The target is the MalT-like TPR region domain-containing protein from Peronosporaceae.

Target sequence: MHVTTLGALALCHENLGQHEEAEKYFNDAIGAYNEHCDQAVDSGASMCQASDSDISLLADLNATAAMIHYHFAGNLLAQERWDDAKKVTEIALVLAENSRMPLNELEELQHCVHELWLEME
Starting binder sequence: SSSYEKKVKELMEKKEIDEEEFVELMKELMPELKRLKKKGKYKEVIVLIKAILRALKKYKKKAKKGGNEDAEDFVEDILNQLIDILEELA

Predicted structure:
């Protein structure tokens, strides 16, 4: 909820052309994702202790985080921050590959990232 | 909620967005979002907002290319309403 709410706020501001405000919310969403990951490590390190629902929730969260990073890369590209945008796209692909994202959605994201890379040239 | 998500998706699958259909759907969706929020159905609110944002992005591009200032103002109005709803959830 909190990660997705912040990501939605970032997208609203990006659609308004408010790139700096959108960037703030993108960073807040990523921070919330990182906090969630830190809590998961602290509460359980062994796969034997993780429930199927916990594994599924983390994989769904990774799909959400992948899309947030992809959109943040678009925000950074709009601000002409090419190197930062590229780094963020690479994180998006890693997160998507470690998620339960369906293969067709992963392939669509890969295509979209490739199109962003072309814009950086 | 589920029916509205489907309606937004069907509208987006068209080659050209029917402006009247889009505006009418947005006018129906804003009260629905507020109703869902008051009932505490926050997951459904976020799902629907995400669908709306995809539709708004496409509609904004069309409005900008055509120089349709009224449509651009409508998009901004909807986006500000979505921000208000989201800030109350945060």
């Amino acid at each position: 909820m909190h990660v997705t709410t912040l990501g939605a706020l970032a997208l609203c501001h990006e659609n308004l052309g408010q790139h700096e405000e959108a960037e703030k919310y993108f960073n807040d969403a990523i921070g919330a994702y990182n906090e969630h990951c830190d809590q998961a490590v602290d509460s359980g390190a062994s796969m034997c202790q993780a429930s199927d629902s916990d594994i599924s929730l983390l994989a769904d969260l990774n799909a959400t985080a992948a899309m947030i990073h992809y959109h943040f890369a678009g925000n950074l590209l709009a601000q002409e921050r090419w190197d930062d945008a590229k780094k963020v796209t690479e994180i998006a692909l890693v997160l998507a590959e470690n998620s339960r994202m369906p293969l067709n959605e992963l392939e669509e994201l890969q295509h979209c990232v490739h199109e962003l890379w072309l814009e950086m040239e | 909620s589920s029916s509205y998500e489907k309606k937004v998706k069907e509208l987006m699958e068209k080659k050209e967005i029917d402006e009247e259909e889009f505006v009418e759907l947005m006018k129906e969706l804003m009260p629905e979002l507020k109703r869902l929020k008051k009932k505490g159905k926050y997951k459904e609110v976020i799902v629907l907002i995400k669908a709306i944002l995809r539709a708004l992005k496409k509609y904004k591009k069309k409005a900008k290319k055509g120089g349709n200032e009224d449509a651009e103002d409508f998009v901004e109005d909807i986006l500000n309403q979505l921000i208000d709803i989201l800030e109350e959830l945060a």

The structures and binding effects described here are all computed rather than measured, so experiments may show something different.

## Design 1: Leu82Arg

Each design mutates the parent sequence, meaning the best binder so far; here that is the starting binder. Leu82 sits in the binder's fourth helix and only grazes Cys12 of the target. The mutation swaps this greasy side chain for a long, positively charged one.

Effect on the binder's hold on the target: predicted to be much looser. The parent sequence stays as it is. With Arg82, the model no longer settles on a dependable pose, so there are no new contacts to read. A likely reason is that a charge is costly at a spot that suits a greasy side chain.

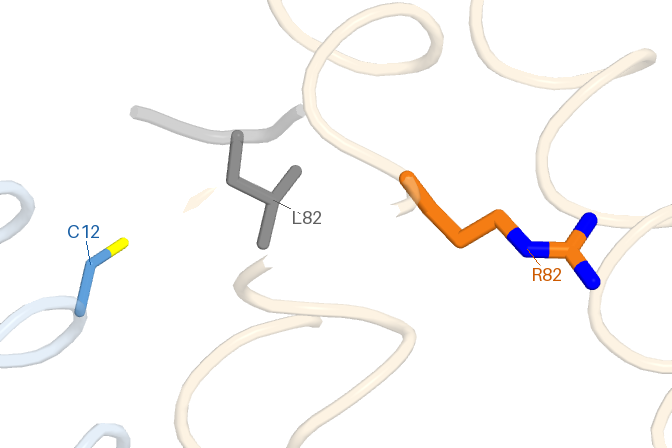
Close-up of Leu82Arg laid onto the earlier design's pose, with the old side chain in gray, the new one in orange and the target's Cys12 in blue. These views use one predicted model apiece and draw its polar contacts as dashes; the text follows the consensus of the predictions, so the two can differ.

## Design 2: Glu76Arg

Glu76, also in the fourth helix, lies against the target's Leu16. The mutation replaces its negative charge with a positive one on a longer side chain.

Glu76Arg — effect: predicted to be favorable for binding. This design becomes the parent sequence. Arg76 still rests on Leu16, so the contact list alone doesn't explain the gain. Perhaps losing the negative charge beside a greasy leucine is what helps.

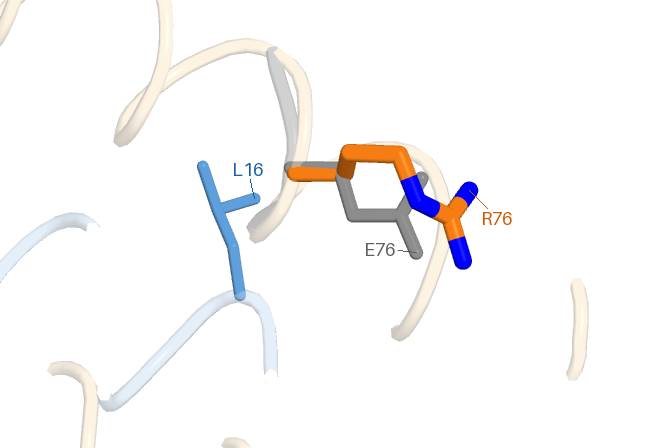
Close-up of Glu76Arg beside the target's Leu16.

## Design 3: Ile83Tyr

Ile83 is in the middle of the fourth helix's contact with the target, touching Leu9, Cys12 and His13. The mutation puts a large aromatic ring with a polar hydroxyl where a compact, greasy side chain was.

In the presence of Ile83Tyr, binding to the target appears strongly diminished in the model. The parent sequence is kept. No trustworthy pose emerges for Tyr83. The ring may simply be too big for the space isoleucine fills.

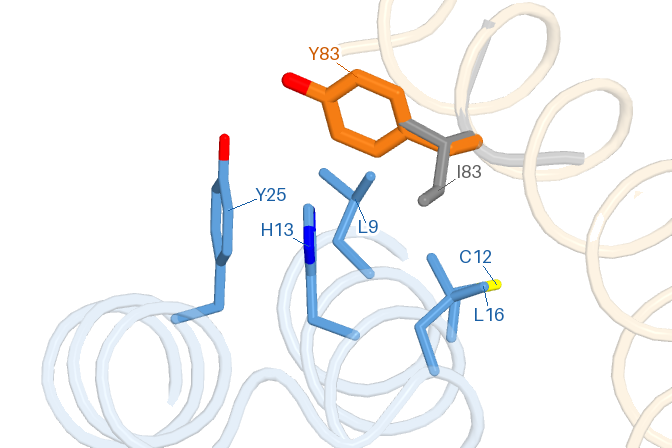
Close-up of Ile83Tyr laid onto the earlier design's pose, near the target's Leu9, Cys12 and His13.

## Design 4: Lys43Ser/Glu87Leu

Lys43, in the third helix, has no steady contact with the target. Glu87, near the end of the fourth, brushes Leu9 and Tyr25. One mutation trades a charge for a small polar group, the other a charge for a greasy side chain.

After Lys43Ser/Glu87Leu, the binder is predicted to show a large loss in affinity relative to the parent sequence, which therefore stands. Yet Leu87 now sits firmly against Leu9, while Ser43 still touches nothing steadily. The contacts don't explain the loss, and the pair can't be separated.

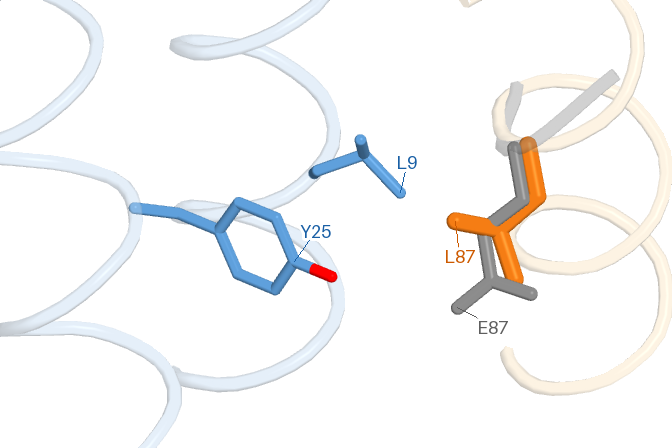
Close-up of Glu87Leu beside the target's Leu9 and Tyr25.

## Design 5: Tyr42Leu/Asn80Phe/Ile83Gln

Three contacts change together. Tyr42, in the third helix, covers the target's Met1; Asn80, in the fourth, lightly touches Leu16; Ile83 meets Leu9, Cys12 and His13. The replacements are a smaller greasy side chain, a large aromatic one and a polar one.

Binding to the target after Tyr42Leu/Asn80Phe/Ile83Gln: sharply reduced, tentatively, in the model's view. The parent sequence remains. The pose is unreliable at all three positions. Polar Gln83 may suit its greasy surroundings poorly, but any of the three mutations could be responsible.

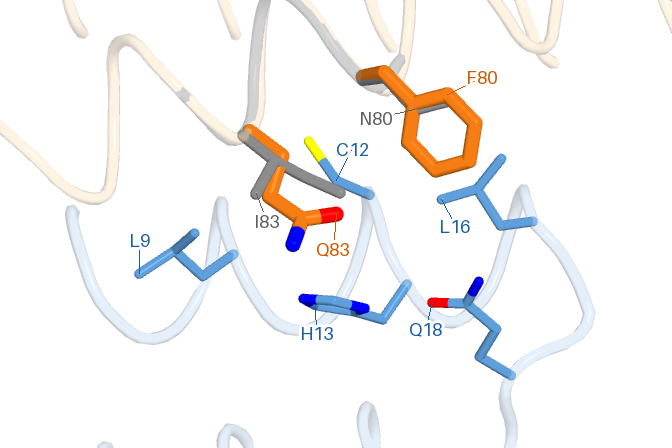
Close-up of Ile83Gln and Asn80Phe laid onto the earlier design's pose, near the target's Leu9, Cys12, His13 and Leu16.

## Design 6: Lys57Met/Arg76Asn/Leu82Ala

Lys57, in the third helix, grazes Asn15. Arg76 lies on Leu16, and Leu82 now has a firmer contact with Cys12 than it had in the starting binder. The mutations remove two positive charges and shorten one greasy side chain.

Effect on the binder's hold on the target: predicted to be neither tighter nor looser. The parent sequence is unchanged. Met57 settles against Asn15, Asn76 keeps Leu16, and Ala82 only skims Cys12. Small, uncharged alanine seems tolerable at position 82 in this company, although gains and losses may be cancelling out.

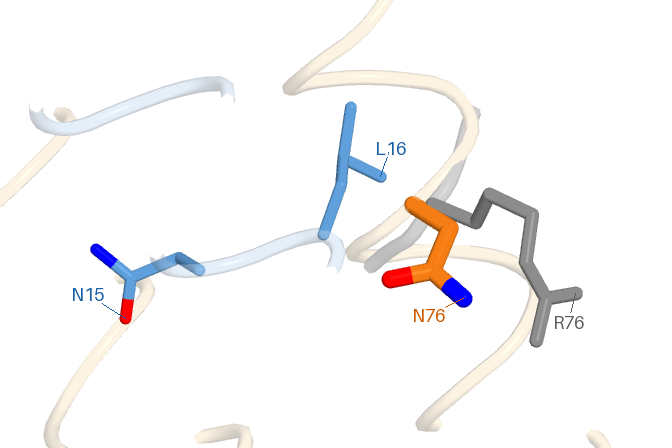
Close-up of Arg76Asn beside the target's Asn15 and Leu16.

## Design 7: Leu53Met/Leu82Pro/Ala90Gly

Leu53, in the third helix, rests on the target's Leu11 and Cys12, and Leu82 on Cys12. Ala90, in the loop that ends the binder, brushes Thr5 and Leu9.

Leu53Met/Leu82Pro/Ala90Gly — effect: predicted to be unfavorable for binding. The parent sequence holds its place. The binder takes a different pose: Met53 meets Thr5 and Leu9, Pro82 grazes Thr4 and Ala8, and Gly90 grazes Tyr70 and Cys112. Proline tends to disrupt helices, which may contribute to the shift, but the three mutations aren't tested apart.

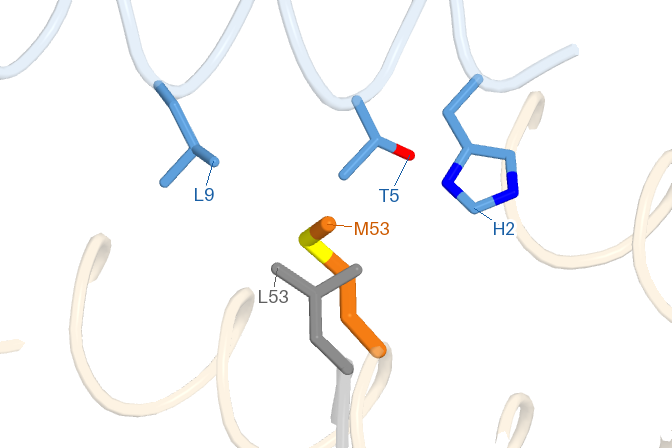
Close-up of Leu53Met with the old binder laid onto the new pose, near the target's His2, Thr5 and Leu9.

## Design 8: Leu86Ala

Leu86, late in the fourth helix, covers Ala8 and Leu9. The mutation trims it to a small side chain that is still nonpolar.

In the presence of Leu86Ala, binding to the target appears unaffected in the model. The parent sequence carries on. Ala86 keeps Leu9 but gives up Ala8, while the neighboring Glu87 moves into fuller contact with Leu9. That new contact may make up for the lost one.

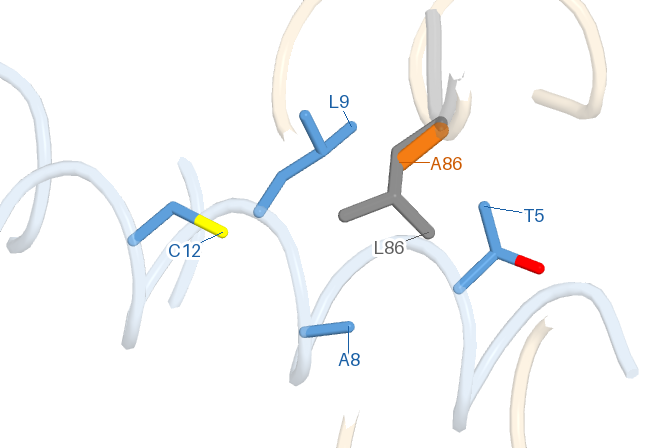
Close-up of Leu86Ala near the target's Ala8 and Leu9.

## Design 9: Leu79Phe

Leu79, in the fourth helix, touches Cys12, Asn15 and Leu16. The mutation exchanges it for a larger, aromatic side chain that is also greasy.

After Leu79Phe, the binder is predicted to show parity in affinity with the parent sequence, which stays in use. Phe79 keeps all three contacts, though Leu53 across on the third helix loses its hold on Cys12. Greasy character appears to matter here more than exact shape.

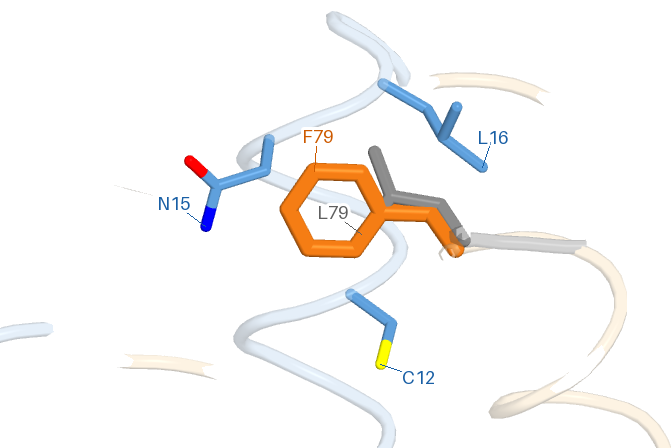
Close-up of Leu79Phe beside the target's Cys12, Asn15 and Leu16.

## Design 10: Leu53Phe/Leu86Ala

Leu53 rests on Leu11 and Cys12, and Leu86 on Ala8 and Leu9. The second mutation is the one from design 8; the first adds an aromatic ring in the third helix.

Binding to the target after Leu53Phe/Leu86Ala: greatly reduced, tentatively, by the model's estimate. The parent sequence is retained. Phe53 keeps both of its contacts, Ala86 keeps Leu9 and Glu87 again reaches Leu9, but Leu79 and Leu82 both lose Cys12. Since Leu86Ala alone is predicted neutral, suspicion falls on Phe53, or on the combination. The bulkier ring may crowd its neighbors.

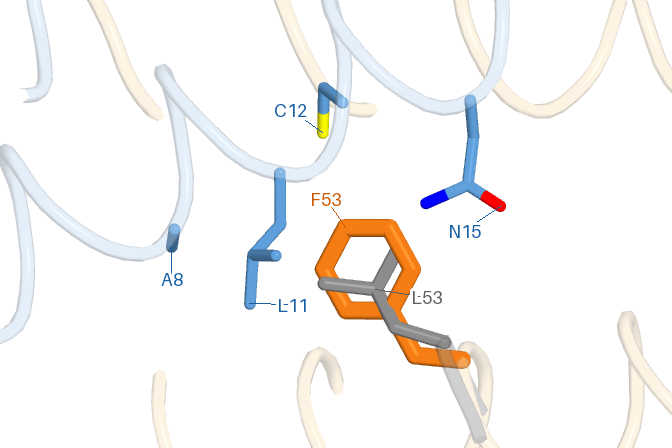
Close-up of Leu53Phe near the target's Leu11 and Cys12.

## Design 11: Lys43Glu/Ile46Val/Glu88Gly

Lys43 and Glu88 have no steady contact with the target, while Ile46, in the third helix, sits on Thr5. The mutations reverse a charge, shorten a greasy side chain slightly and strip a side chain near the end of the fourth helix.

Effect on the binder's hold on the target: predicted to be tighter. This design becomes the parent sequence. Glu43 now brushes Met1, Val46 rests on Thr4 instead of Thr5, and Gly88 touches nothing. Leu82 loses its firm contact with Cys12. The changes in contact are mixed, and nothing shows which mutation brings the gain.

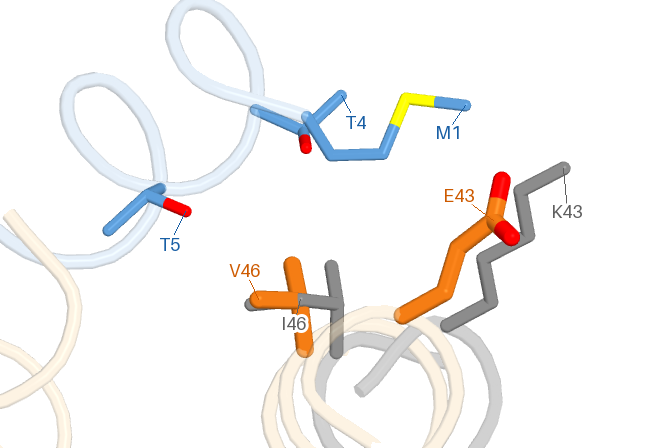
Close-up of Ile46Val and Lys43Glu near the target's Met1, Thr4 and Thr5.

## Design 12: Leu56Ala

Leu56 is in the third helix but has no steady contact with the target. The mutation cuts it down to alanine.

Leu56Ala — effect: predicted to be neutral for binding. The parent sequence stays. Ala56 makes no contact either, while Leu82 regains Cys12 and Leu79 loses it. That exchange may be why the balance holds.

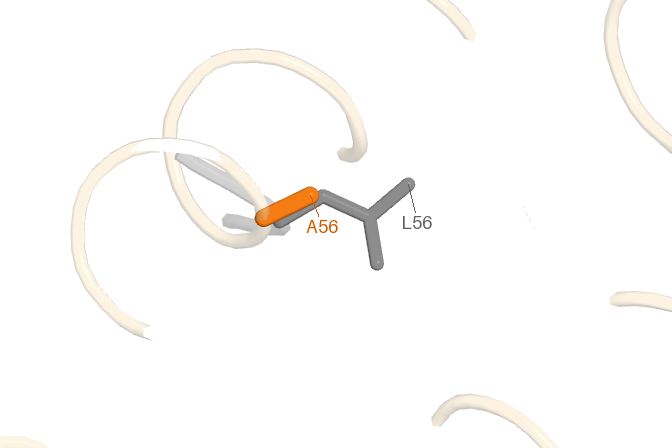
Close-up of Leu56Ala, where no target residue is close enough to be drawn.

## Design 13: Ile83Leu/Leu86Arg/Glu87Asp

Three neighbors in the fourth helix change at once. Ile83 touches Leu9, Cys12 and His13; Leu86 covers Ala8 and Leu9; Glu87 brushes Leu9 and Tyr25. The first mutation keeps a greasy side chain, the second introduces a positive charge, and the third shortens an acid.

In the presence of Ile83Leu/Leu86Arg/Glu87Asp, binding to the target appears severely diminished in the model. The parent sequence remains. None of the three positions has a dependable pose. Arg86 is a plausible culprit, placing a charge where leucine covers greasy residues, but the trio isn't separated.

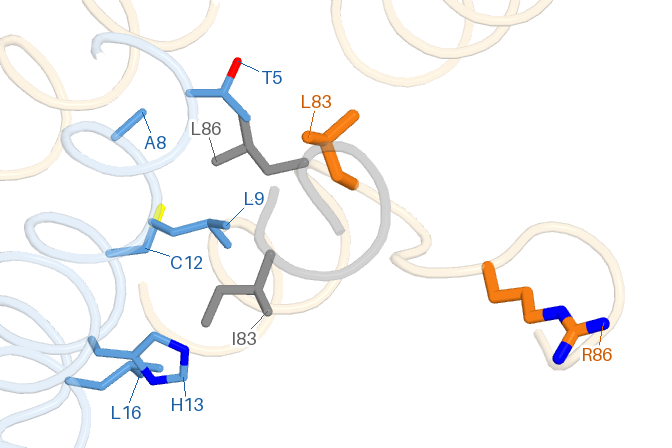
Close-up of Ile83Leu and Leu86Arg laid onto the earlier design's pose, near the target's Ala8, Leu9, Cys12 and His13.

## Design 14: Leu82Glu

In the current parent sequence, Leu82 only skims Cys12. This mutation gives it a negative charge, where design 1 tried a positive one.

After Leu82Glu, the binder is predicted to show a large loss in affinity relative to the parent sequence, which is kept. The pose shifts, and Glu82 has no steady contact with the target. With arginine also predicted to do badly here, charge of either sign looks like the problem.

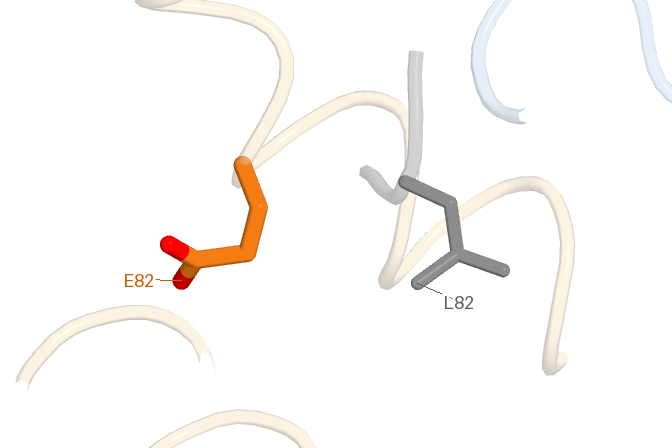
Close-up of Leu82Glu with the old binder laid onto the new pose, where no target residue is close enough to be drawn.

## Design 15: Leu53Ile

Leu53 rests on Cys12 in this parent sequence. Isoleucine is just as greasy and the same size, but branches closer to the backbone.

Binding to the target after Leu53Ile: heavily reduced, tentatively, according to the model. The parent sequence stands. Ile53 has no reliable pose. The position may be sensitive to side-chain shape as well as greasiness.

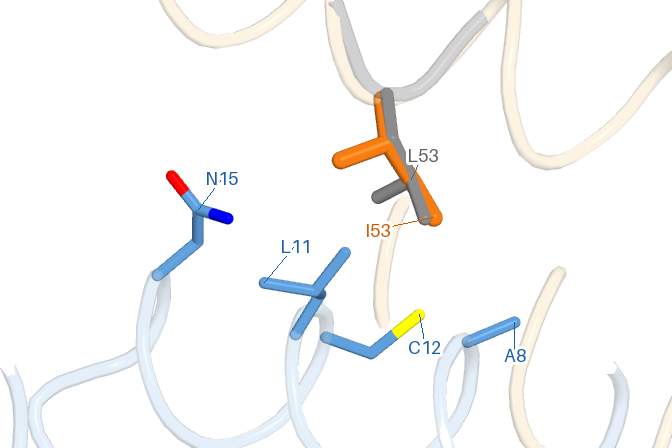
Close-up of Leu53Ile laid onto the earlier design's pose, near the target's Leu11 and Cys12.

## Design 16: Glu43Val/Leu79Met

Glu43 brushes Met1, and Leu79 touches Cys12, Asn15 and Leu16. The mutations replace an acid with a greasy side chain and leucine with the more flexible methionine.

Effect on the binder's hold on the target: predicted to be far looser. The parent sequence is unchanged. Even so, Val43 sits more firmly on Met1, Met79 keeps all three contacts and Lys50 gains Thr4. The contacts offer no explanation, and either mutation could be to blame.

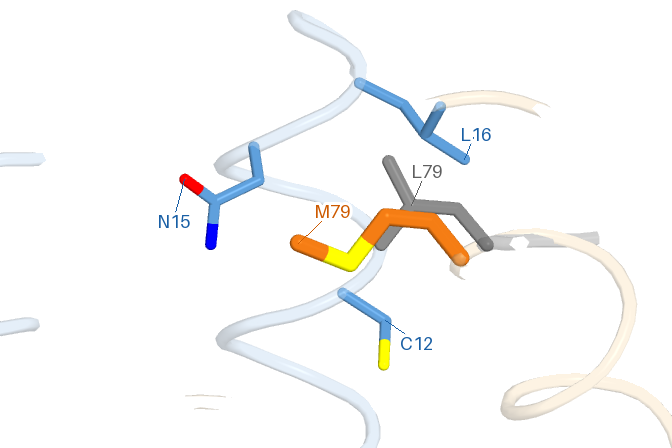
Close-up of Leu79Met beside the target's Cys12, Asn15 and Leu16.

## Design 17: Val46Leu/Ile83Met

Val46 rests on Thr4, and Ile83 on Leu9, Cys12 and His13. Both mutations bring in longer greasy side chains.

Val46Leu/Ile83Met — effect: predicted to be unfavorable for binding. The parent sequence holds. Leu46 reaches Met1, Thr4 and Thr5, and Met83 adds Leu16 to its earlier contacts. More contact doesn't mean a better prediction here; the longer side chains may fit less neatly.

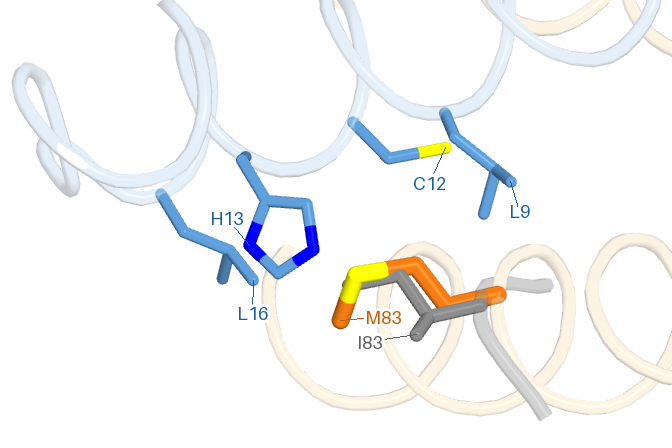
Close-up of Ile83Met near the target's Leu9, Cys12, His13 and Leu16.

## Design 18: Lys50Leu/Arg76Asn

Lys50, in the third helix, has no steady contact with the target, while Arg76 lies on Leu16. Both mutations remove a positive charge, one leaving a greasy side chain and the other a short polar one.

In the presence of Lys50Leu/Arg76Asn, binding to the target appears enhanced in the model. This design becomes the parent sequence. Leu50 now covers Ala8, and Asn76 keeps Leu16. The new greasy contact is a likely contributor, though the two mutations aren't tested apart.

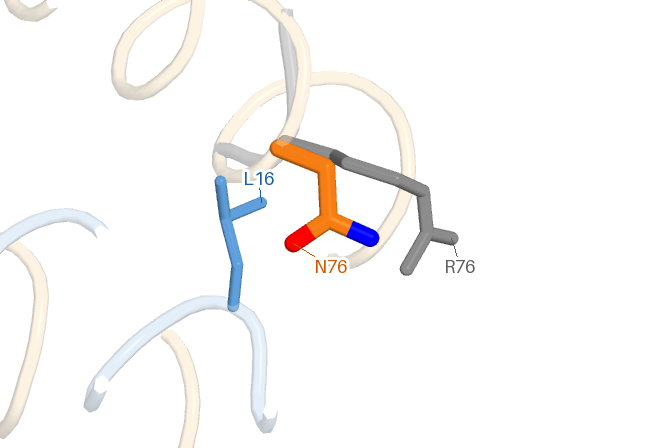
Close-up of Arg76Asn beside the target's Leu16.

## Design 19: Glu87His

Glu87 brushes Leu9 and Tyr25. The mutation replaces the acid with an aromatic, polar ring.

After Glu87His, the binder is predicted to show parity in affinity with the parent sequence, which is kept. His87 rests more firmly on Leu9, but the added contact brings no predicted benefit.

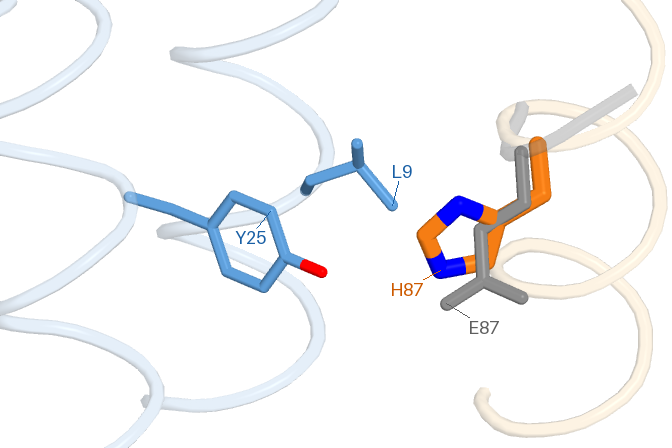
Close-up of Glu87His beside the target's Leu9 and Tyr25.

## What this target wants from a binder

The overall best is design 18, predicted to bind far better than the starting binder. It differs from it by Lys43Glu, Ile46Val, Lys50Leu, Glu76Asn and Glu88Gly.

Final binder sequence: SSSYEKKVKELMEKKEIDEEEFVELMKELMPELKRLKKKGKYEEVVVLILAILRALKKYKKKAKKGGNEDAEDFVNDILNQLIDILEGLA

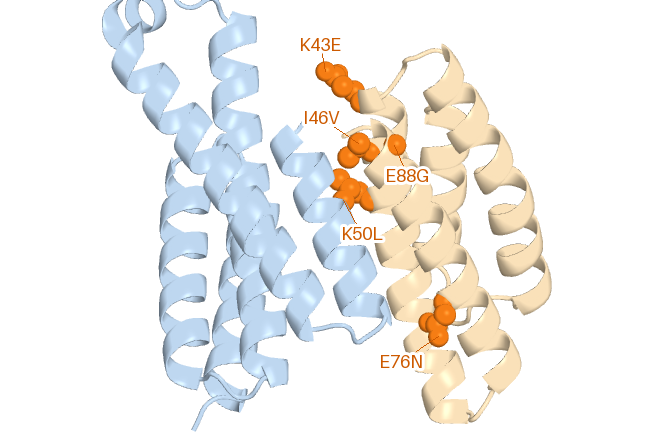
The whole final complex, with the target in pale blue, the binder in pale orange and the side chains that differ from the start as orange spheres.

The predictions favor two binder helices that lay greasy side chains along the target's Ala8, Leu9, Leu11, Cys12 and Leu16. Leu53 and Ile83 look the least replaceable: every design that changes either is predicted to do worse, though only Leu53Ile, Ile83Tyr and, less directly, Leu53Phe point to the position itself. Position 79 accepts phenylalanine; methionine is tested only in a losing pair. Position 86 tolerates alanine, but arginine appears only in a losing trio.

Position 82 should stay uncharged, since arginine and glutamate each fail alone in the model. At position 76, arginine and later asparagine appear in improved designs, so an acid seems unnecessary beside Leu16. Leucine at 50 and valine at 46 are promising, but both arrive in combinations. Lys60, never varied, uses its side chain to hydrogen-bond to the backbone of Asn15 and is worth keeping.

Above all, avoid charges within the greasy patch, and don't judge a mutation by contact alone: several designs gain contacts and are still predicted to bind less well.